Student: The target is V-type ATP synthase subunit F from Candidatus Heimdallarchaeota archaeon LC_3.

Target sequence: MRITAVADEQTCTWLKMSGIGQVHPINDPSEAGDILKQLAKDIDLAIVLITPEVAKANSRIVQANLAKKDVFPIMLELPIGETSSGLQDLISSALGIEFEL

Starting minibinder sequence: SSPIEVVRARFQSSISSAEKAFEDARKILEALEEEAEEEEEEEEEEEEIERVKKLIIELAKQFAQRLLTMLEIMAVYLILNLLNGSSSSS

Computed backbone of the complex, before any changes:
Amino acid sequence: MRITAVADEQTCTWLKMSGIGQVHPINDPSEAGDILKQLAKDIDLAIVLITPEVAKANSRIVQANLAKKDVFPIMLELPIGETSSGLQDLISSALGIEFEL
Amino acid sequence: SSPIEVVRARFQSSISSAEKAFEDARKILEALEEEAEEEEEEEEEEEEIERVKKLIIELAKQFAQRLLTMLEIMAVYLILNLLNGSSSSS
Repeated sequence: MRITAVADEQTCTWLKMSGIGQVHPINDPSEAGDILKQLAKDIDLAIVLITPEVAKANSRIVQANLAKKDVFPIMLELPIGETSSGLQDLISSALGIEFEL
Repeated sequence: SSPIEVVRARFQSSISSAEKAFEDARKILEALEEEAEEEEEEEEEEEEIERVKKLIIELAKQFAQRLLTMLEIMAVYLILNLLNGSSSSS
């Protein structure tokens, strides 16, 4: 089975560098509905990783996926994007230092 | 051989192992569901299927936690790499 993600471009870049073979970058969380519906029908997906913003903007699709008979794909929230995690601060610092080069 | 390439290779292996583990879990669940349907099994078998589904979800949550840790490690290595590049320019 495959693991995929629907997130902002920065998060998708990090996930792809970590070994996620396919990612779906979006600019606006409210625009993720069509891709989430498409991924929910993919029988070869185990996990769809989503950011908190994507989950919040598409809660109906996420809840419908949780209520279905089939356990897969599992739409999982990965608290990386808008969360005040140390990771977001580290990425921002790296981008700032890179511009000084 | 660079530290970030070693870390990245380990992460790719971890992702591939997780994908295989979920495929194996799907096969186990499908076999249980098929057996229960054929035998018109009692409520106990339906409860076992639900227990396995919950275990799969729990394993997926554990995977997401490990993935978050992996991303933090990679960010640290990237920052250290940029700092070394910046300091070597003087």

Tutor: All structures and outcomes here are computed predictions, not measurements from an assay.

Student: Does the binder change L68Q do anything to binding at all?

Tutor: Not really, it's predicted to be neutral. On the binder's second helix, L68 rests against target L78. Glutamine instead touches target P79 and hydrogen bonds to its backbone. The polar contact seems a fair trade for the greasy one, and the starting design remains the incumbent, the best so far.

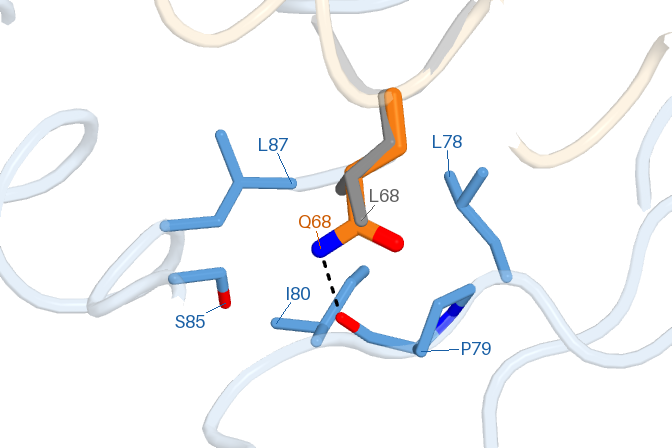
L68Q near target L78, P79 and I80, with the old side chain gray, the new one orange and target residues blue. The close-ups each come from a single predicted structure, whose polar contacts are dashed; the description keeps to bonds found in a majority of the models.

Student: With I15V+A75M, is binding tightened or loosened?

Tutor: Seemingly neither, in the prediction. At position 15 in the first helix, valine keeps isoleucine's contacts with target G19 and I20. In the second helix, methionine keeps alanine's contact with target W14 but exchanges L90 for I80 and L87. The longer reach brings no net gain in this pairing, so neither change is kept.

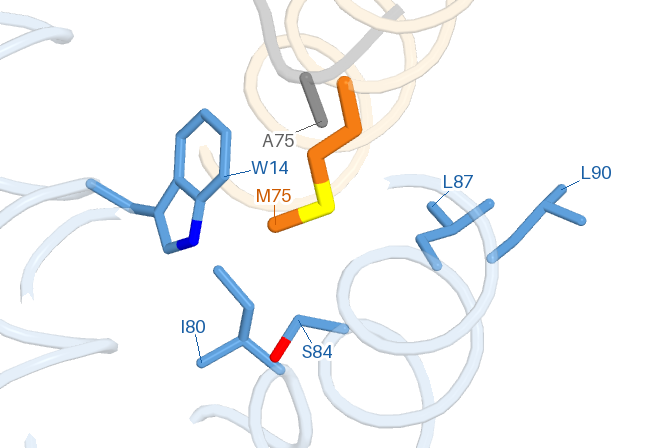
A75M with target W14, I80, L87 and L90.

Student: How does F22A affect the binder's recognition of the target?

Tutor: Predicted recognition suffers. F22, in the first helix, lies against a hydrophobic patch formed by target A46, I47 and F72. Alanine retains only F72, and binder A60 also loses target I47. A methyl group is probably too small to fill the space the ring occupies. F22 stays.

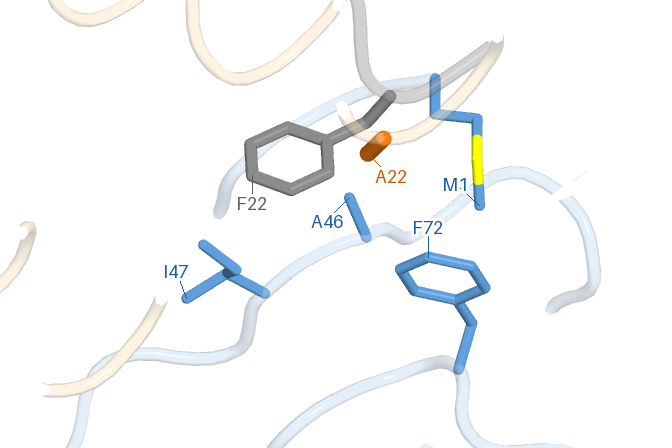
F22A with target M1, A46, I47 and F72.

Student: Does E19A make the binder bind better?

Tutor: No, it's predicted to bind worse. Binder E19, in the first helix, lies along target M1, R2 and I3 and hydrogen bonds to the I3 backbone. Alanine only grazes M1, and farther away binder R8 loses its hydrogen bond to target M17. Glutamate's length and polar tip both seem useful at the start of the target chain, and it stays.

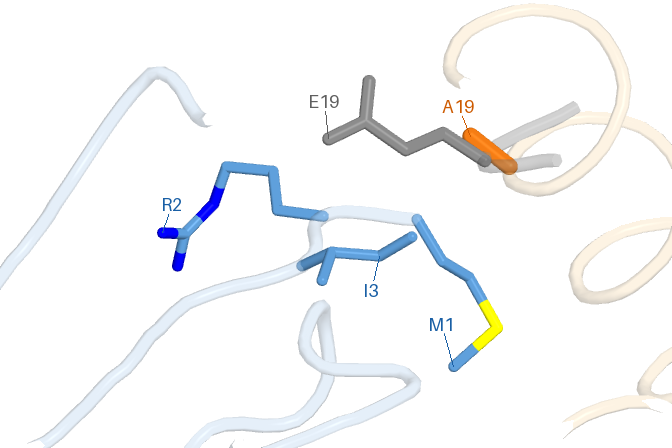
E19A with target M1, R2 and I3.

Student: Does F22I+A75G do anything to binding?

Tutor: Yes, it greatly weakens predicted binding. Isoleucine holds target I47 and F72 but loses A46, and nearby binder E19 loses its hydrogen bond to target I3. Glycine gives up alanine's contacts with target W14 and L90, and it also tends to destabilise helices. Either change could be costly, and both are dropped.

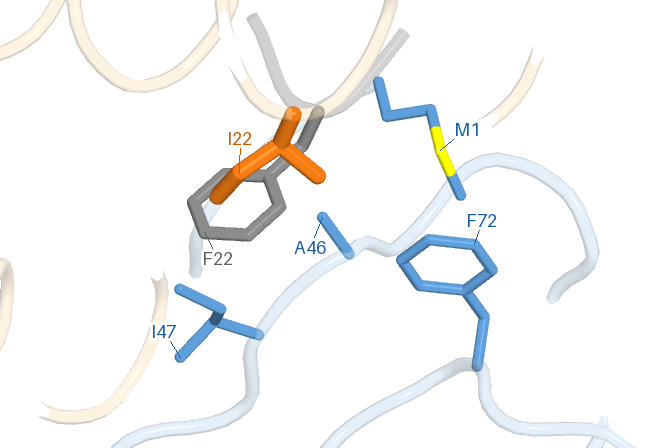
F22I with target M1, A46, I47 and F72.

Student: With Q12L+L71S, is binding tighter or looser?

Tutor: Looser, by the look of the prediction. In the first helix, leucine settles against target G19, which Q12 only brushes. In the second, serine trades L71's packing on target W14 and L15 for a hydrogen bond to S18, and binder M74 also loses W14. I suspect a small polar group poorly replaces that hydrophobic cover, though the pair doesn't isolate it. The incumbent stands.

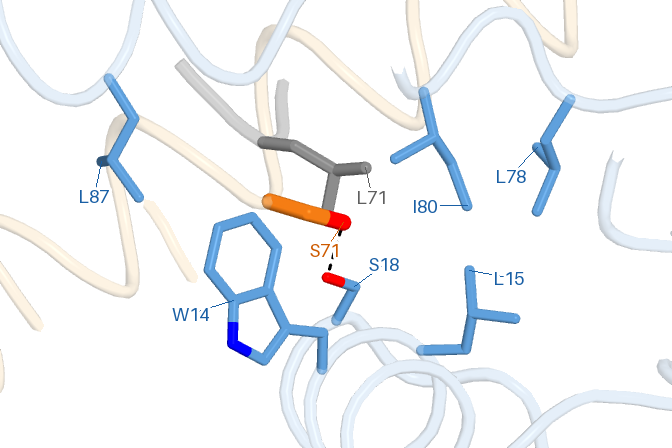
L71S with target W14, L15, S18, L78, I80 and L87.

Student: What is the effect of E72V+A75L on recognition?

Tutor: Recognition is expected to suffer. Binder E72 hardly meets target L87, whereas valine sits against L90 and I91. Leucine at 75 keeps target W14 and exchanges L90 for L87 and I91. However, binder M74 and L78 both lose W14, so the new hydrophobic contacts may come at the expense of the fit around the tryptophan. Neither change is kept.

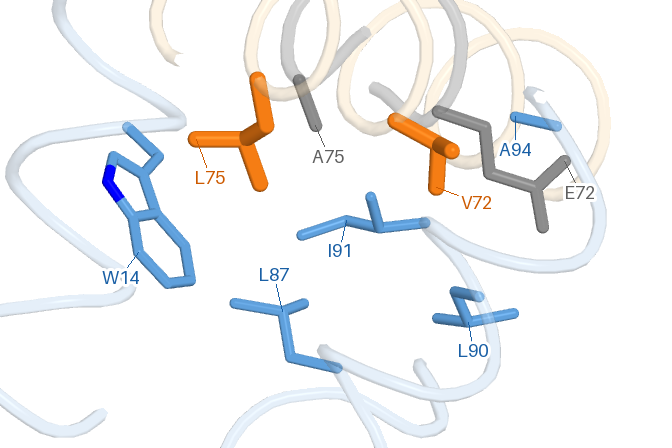
A75L and E72V with target W14, L87, L90, I91 and A94.

Student: Does K53D+L71F improve binding?

Tutor: No, the modelled binding is much worse. K53, in the second helix, hydrogen bonds to the backbone of target K69 and leans on V71. Aspartate keeps only V71, being short and unable to donate that bond. Phenylalanine at 71 retains target W14 and L15 and adds I80. The lost bond is a plausible cause, but the bulkier ring could contribute too. Both are discarded.

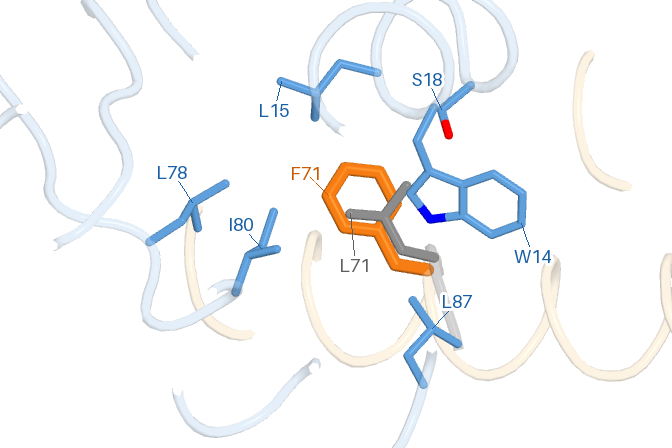
L71F with target W14, L15, S18, L78, I80 and L87.

Student: Does F63Y+A75G have any effect on binding?

Tutor: Yes, it weakens it in the prediction. At 63 in the second helix, tyrosine touches target I3 and I47 just as phenylalanine does. Glycine at 75 again has no lasting contact, and binder L71 and M74 both come away from target W14. That casts suspicion on glycine, without clearing tyrosine's hydroxyl in a hydrophobic spot. The incumbent is unchanged.

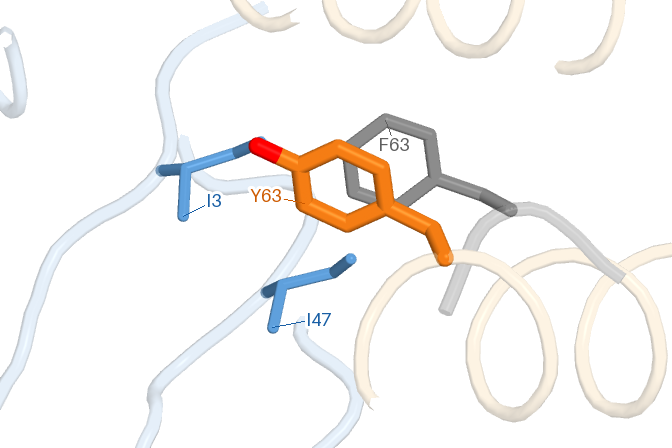
F63Y with target I3 and I47.

Student: Does E19D+F22M tighten or loosen binding?

Tutor: It's predicted to loosen it a great deal. Aspartate has glutamate's charge but is a carbon shorter, so it only skims target M1, R2 and I3 and misses the backbone hydrogen bond. Methionine keeps target A46 but loses I47 and F72. Matching charge or greasiness apparently isn't enough when reach and shape differ. Both changes are dropped.

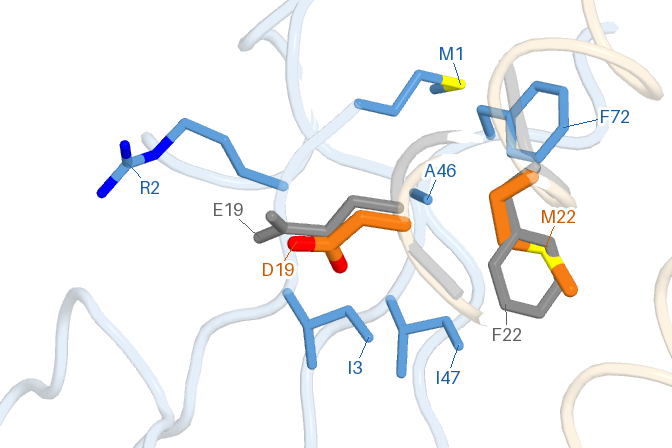
F22M and E19D with target M1, R2, I3, A46, I47 and F72.

Student: How does recognition fare with R8P+L83V?

Tutor: It suffers, according to the prediction. R8, early in the first helix, hydrogen bonds to the backbone of target M17. Proline can't donate that bond and may distort the helix, and binder I15 also loses target I20. At the end of the second helix, valine gives up only leucine's faint touch on target I97. Proline looks the likelier cause, and neither is kept.

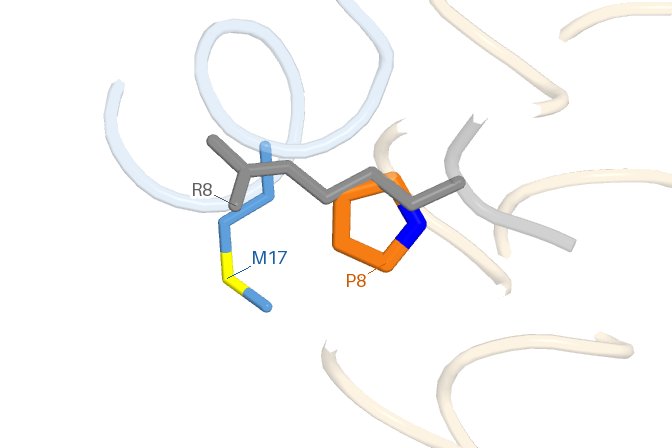
R8P with target M17.

Student: Does the binder do better with F22L+L82N?

Tutor: No, predicted binding falls. Leucine at 22 covers target A46 and I47 but misses F72, so it too spans only part of the patch. Late in the second helix, asparagine leaves L82's partners, target A94 and E98, for I97. The loss may come from either end, and the incumbent stays.

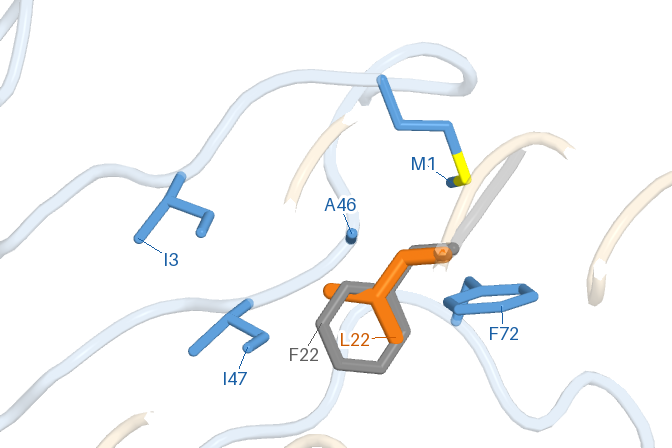
F22L with target M1, I3, A46, I47 and F72.

Student: Does R26W+K53I do anything to binding?

Tutor: Yes, it sharply weakens the computed binding. R26, in the first helix, forms a salt bridge with target D44 and a hydrogen bond to the I43 backbone. Tryptophan loses both, keeping only the packing on target M1 and F72. Isoleucine at 53 likewise keeps target V71 but loses the K69 backbone bond. These loops appear to want polar tips as well as packing, so both basic residues stay.

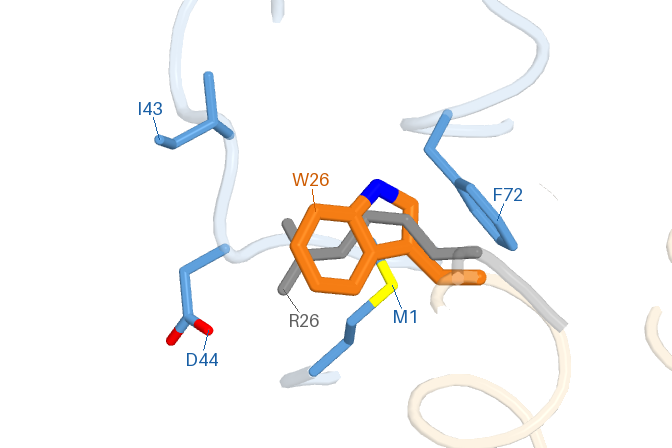
R26W with target M1, I43, D44 and F72.

Student: With A18Y+L67R, is binding tightened or loosened?

Tutor: Greatly loosened, the prediction says. In the first helix, tyrosine at 18 barely reaches target I3, just like alanine. In the second, arginine swaps L67's packing on target L15 for a hydrogen bond to the S18 backbone. Binder R8 also loses its bond to target M17, and binder L78 loses W14. A charge in hydrophobic surroundings, added bulk, or both may unsettle the fit. Neither is kept.

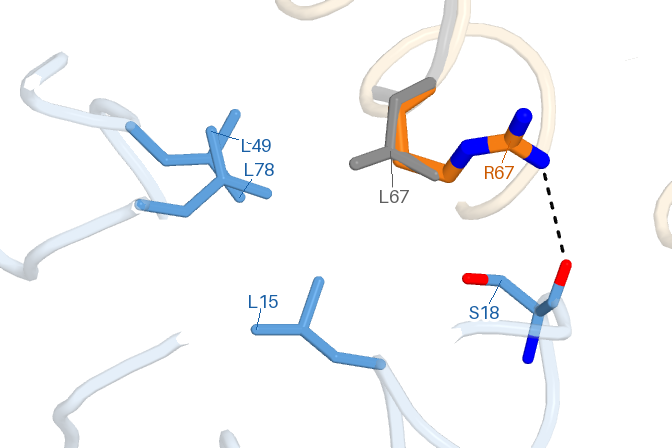
L67R with target L15, S18, L49 and L78.

Student: Could you help me understand the effect of F11L on recognition?

Tutor: Predicted recognition improves. In the first helix, leucine rests on target S18 just as phenylalanine does, so the local contact doesn't explain it. Elsewhere, binder E19 gains a backbone-to-backbone hydrogen bond with target M1, and binder I57 meets target I74. Perhaps the smaller side chain lets the helices seat better. This variant becomes the incumbent.

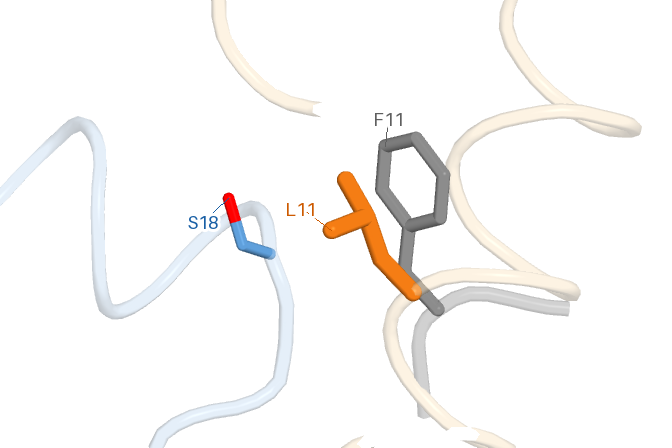
F11L with target S18.

Student: Does adding K61E make it bind better?

Tutor: No, predicted binding stays about the same. At 61 in the second helix, lysine and glutamate both just brush target L76. Reversing the charge probably matters little at a position so loosely engaged. The incumbent still carries F11L alone.

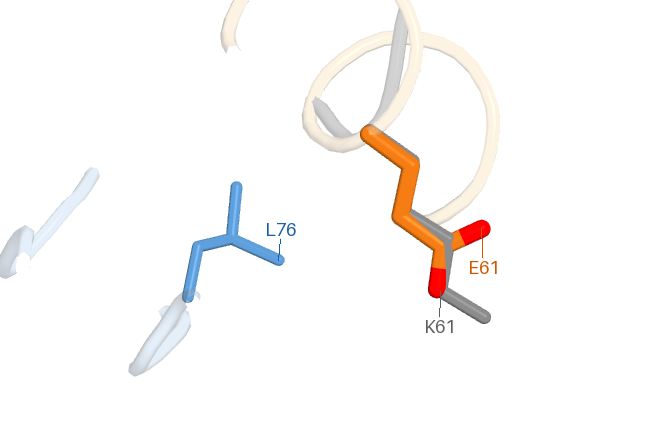
K61E with target L76.

Student: Does A75M+L78F do anything to binding?

Tutor: Yes, it strengthens it in the prediction. In the incumbent, binder A75 and L78 each touch target W14. Methionine keeps that contact and extends to target I80 and L87, while phenylalanine sets an aromatic ring against the tryptophan. Together they plausibly cover this hydrophobic region more fully. A75M gave no net gain alongside I15V, but the background differs here, so neither change can take sole credit. Both join F11L in the incumbent.

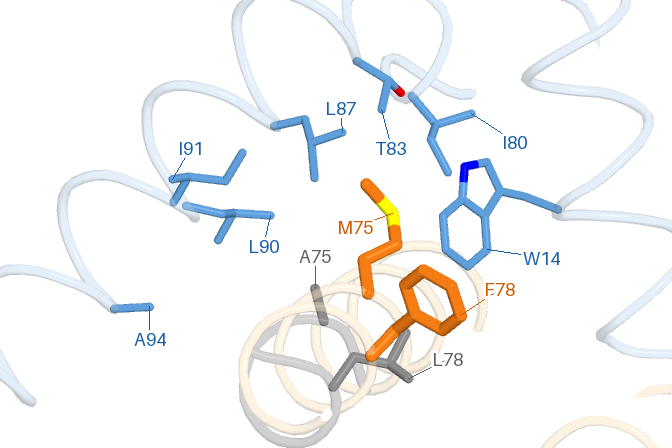
A75M and L78F with target W14, I80, L87, L90, I91 and A94.

Student: With R8S+A18I, is binding tighter or looser?

Tutor: Looser, by the look of the model. Serine preserves arginine's hydrogen bond to the target M17 backbone, and isoleucine, like alanine, scarcely touches target I3. Binder L83 loses target L95, but other contacts appear, including binder F22 with target M1. The contacts don't clearly explain this loss. The incumbent stands.

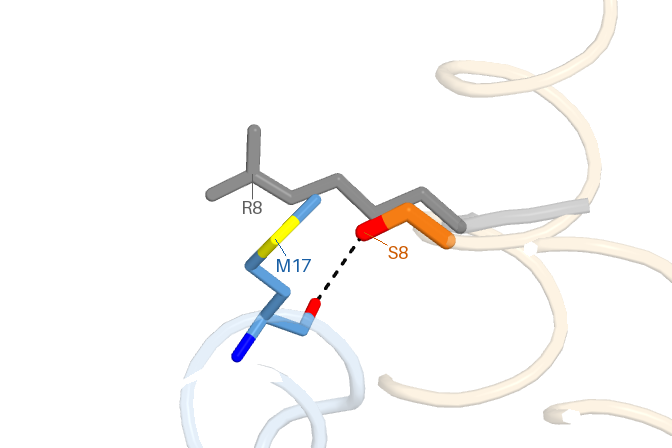
R8S with target M17.

Student: What does I79L+L82A do to recognition?

Tutor: Predicted recognition looks essentially the same. Leucine at 79 keeps target I91 and exchanges L87 for L90. Alanine at 82 meets target A94 and L95, where the incumbent's leucine has no stable partner, while binder L83 loses L95. Hydrophobic contacts seem merely to be redistributed along this target helix, and neither change is kept.

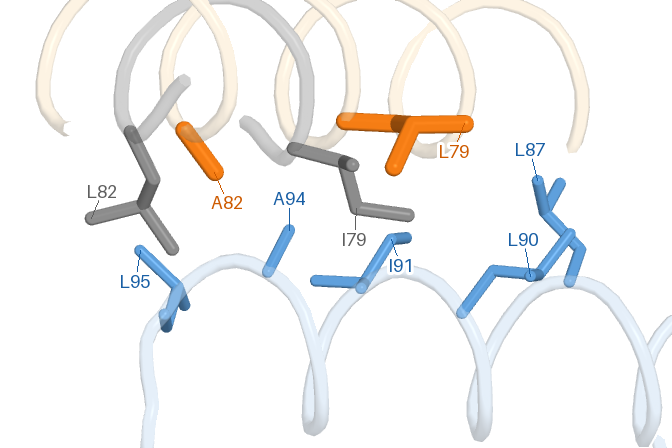
I79L and L82A with target L87, L90, I91, A94 and L95.

Student: Which design comes out best overall?

Tutor: The one carrying F11L+A75M+L78F, which is predicted to bind better than the start, with a confidently modelled interface.

Final sequence: SSPIEVVRARLQSSISSAEKAFEDARKILEALEEEAEEEEEEEEEEEEIERVKKLIIELAKQFAQRLLTMLEIMMVYFILNLLNGSSSSS

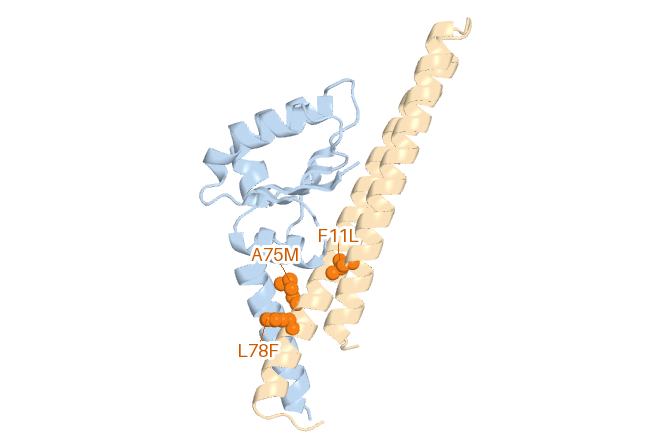
The final complex, with the target pale blue, the binder pale orange and side chains that differ from the start as orange spheres.

Student: So what does this target want from a binder?

Tutor: The predictions favor hydrophobic packing flanked by long polar side chains. On the first helix, they favor phenylalanine at 22 to span target A46, I47 and F72, and glutamate at 19 to reach the target I3 backbone. Alanine at either position is unfavorable by itself. Leucine is preferred to phenylalanine at 11, beside target S18.

On the second helix, they favor hydrophobic cover around target W14 from binder L71, M74, M75 and F78, with M75 also reaching target I80 and L87. Binder A60 and F63 sit against target I47, and binder I79 against target L87 and I91. Binder R8, R26 and K53 supply hydrogen bonds to the backbones of target M17, I43 and K69 and look worth keeping, although they change only in pairs. Positions 61 and 68 tolerate the polar replacements tried.

The predictions disfavor shortening 19 or giving up the ring at 22. On the weaker evidence of paired changes, they also disfavor glycine at 75, proline or serine at 8, bulk at 18, arginine at 67, and serine or phenylalanine at 71. Extra contacts alone don't ensure better predicted binding, especially when contact with target W14 is lost in exchange.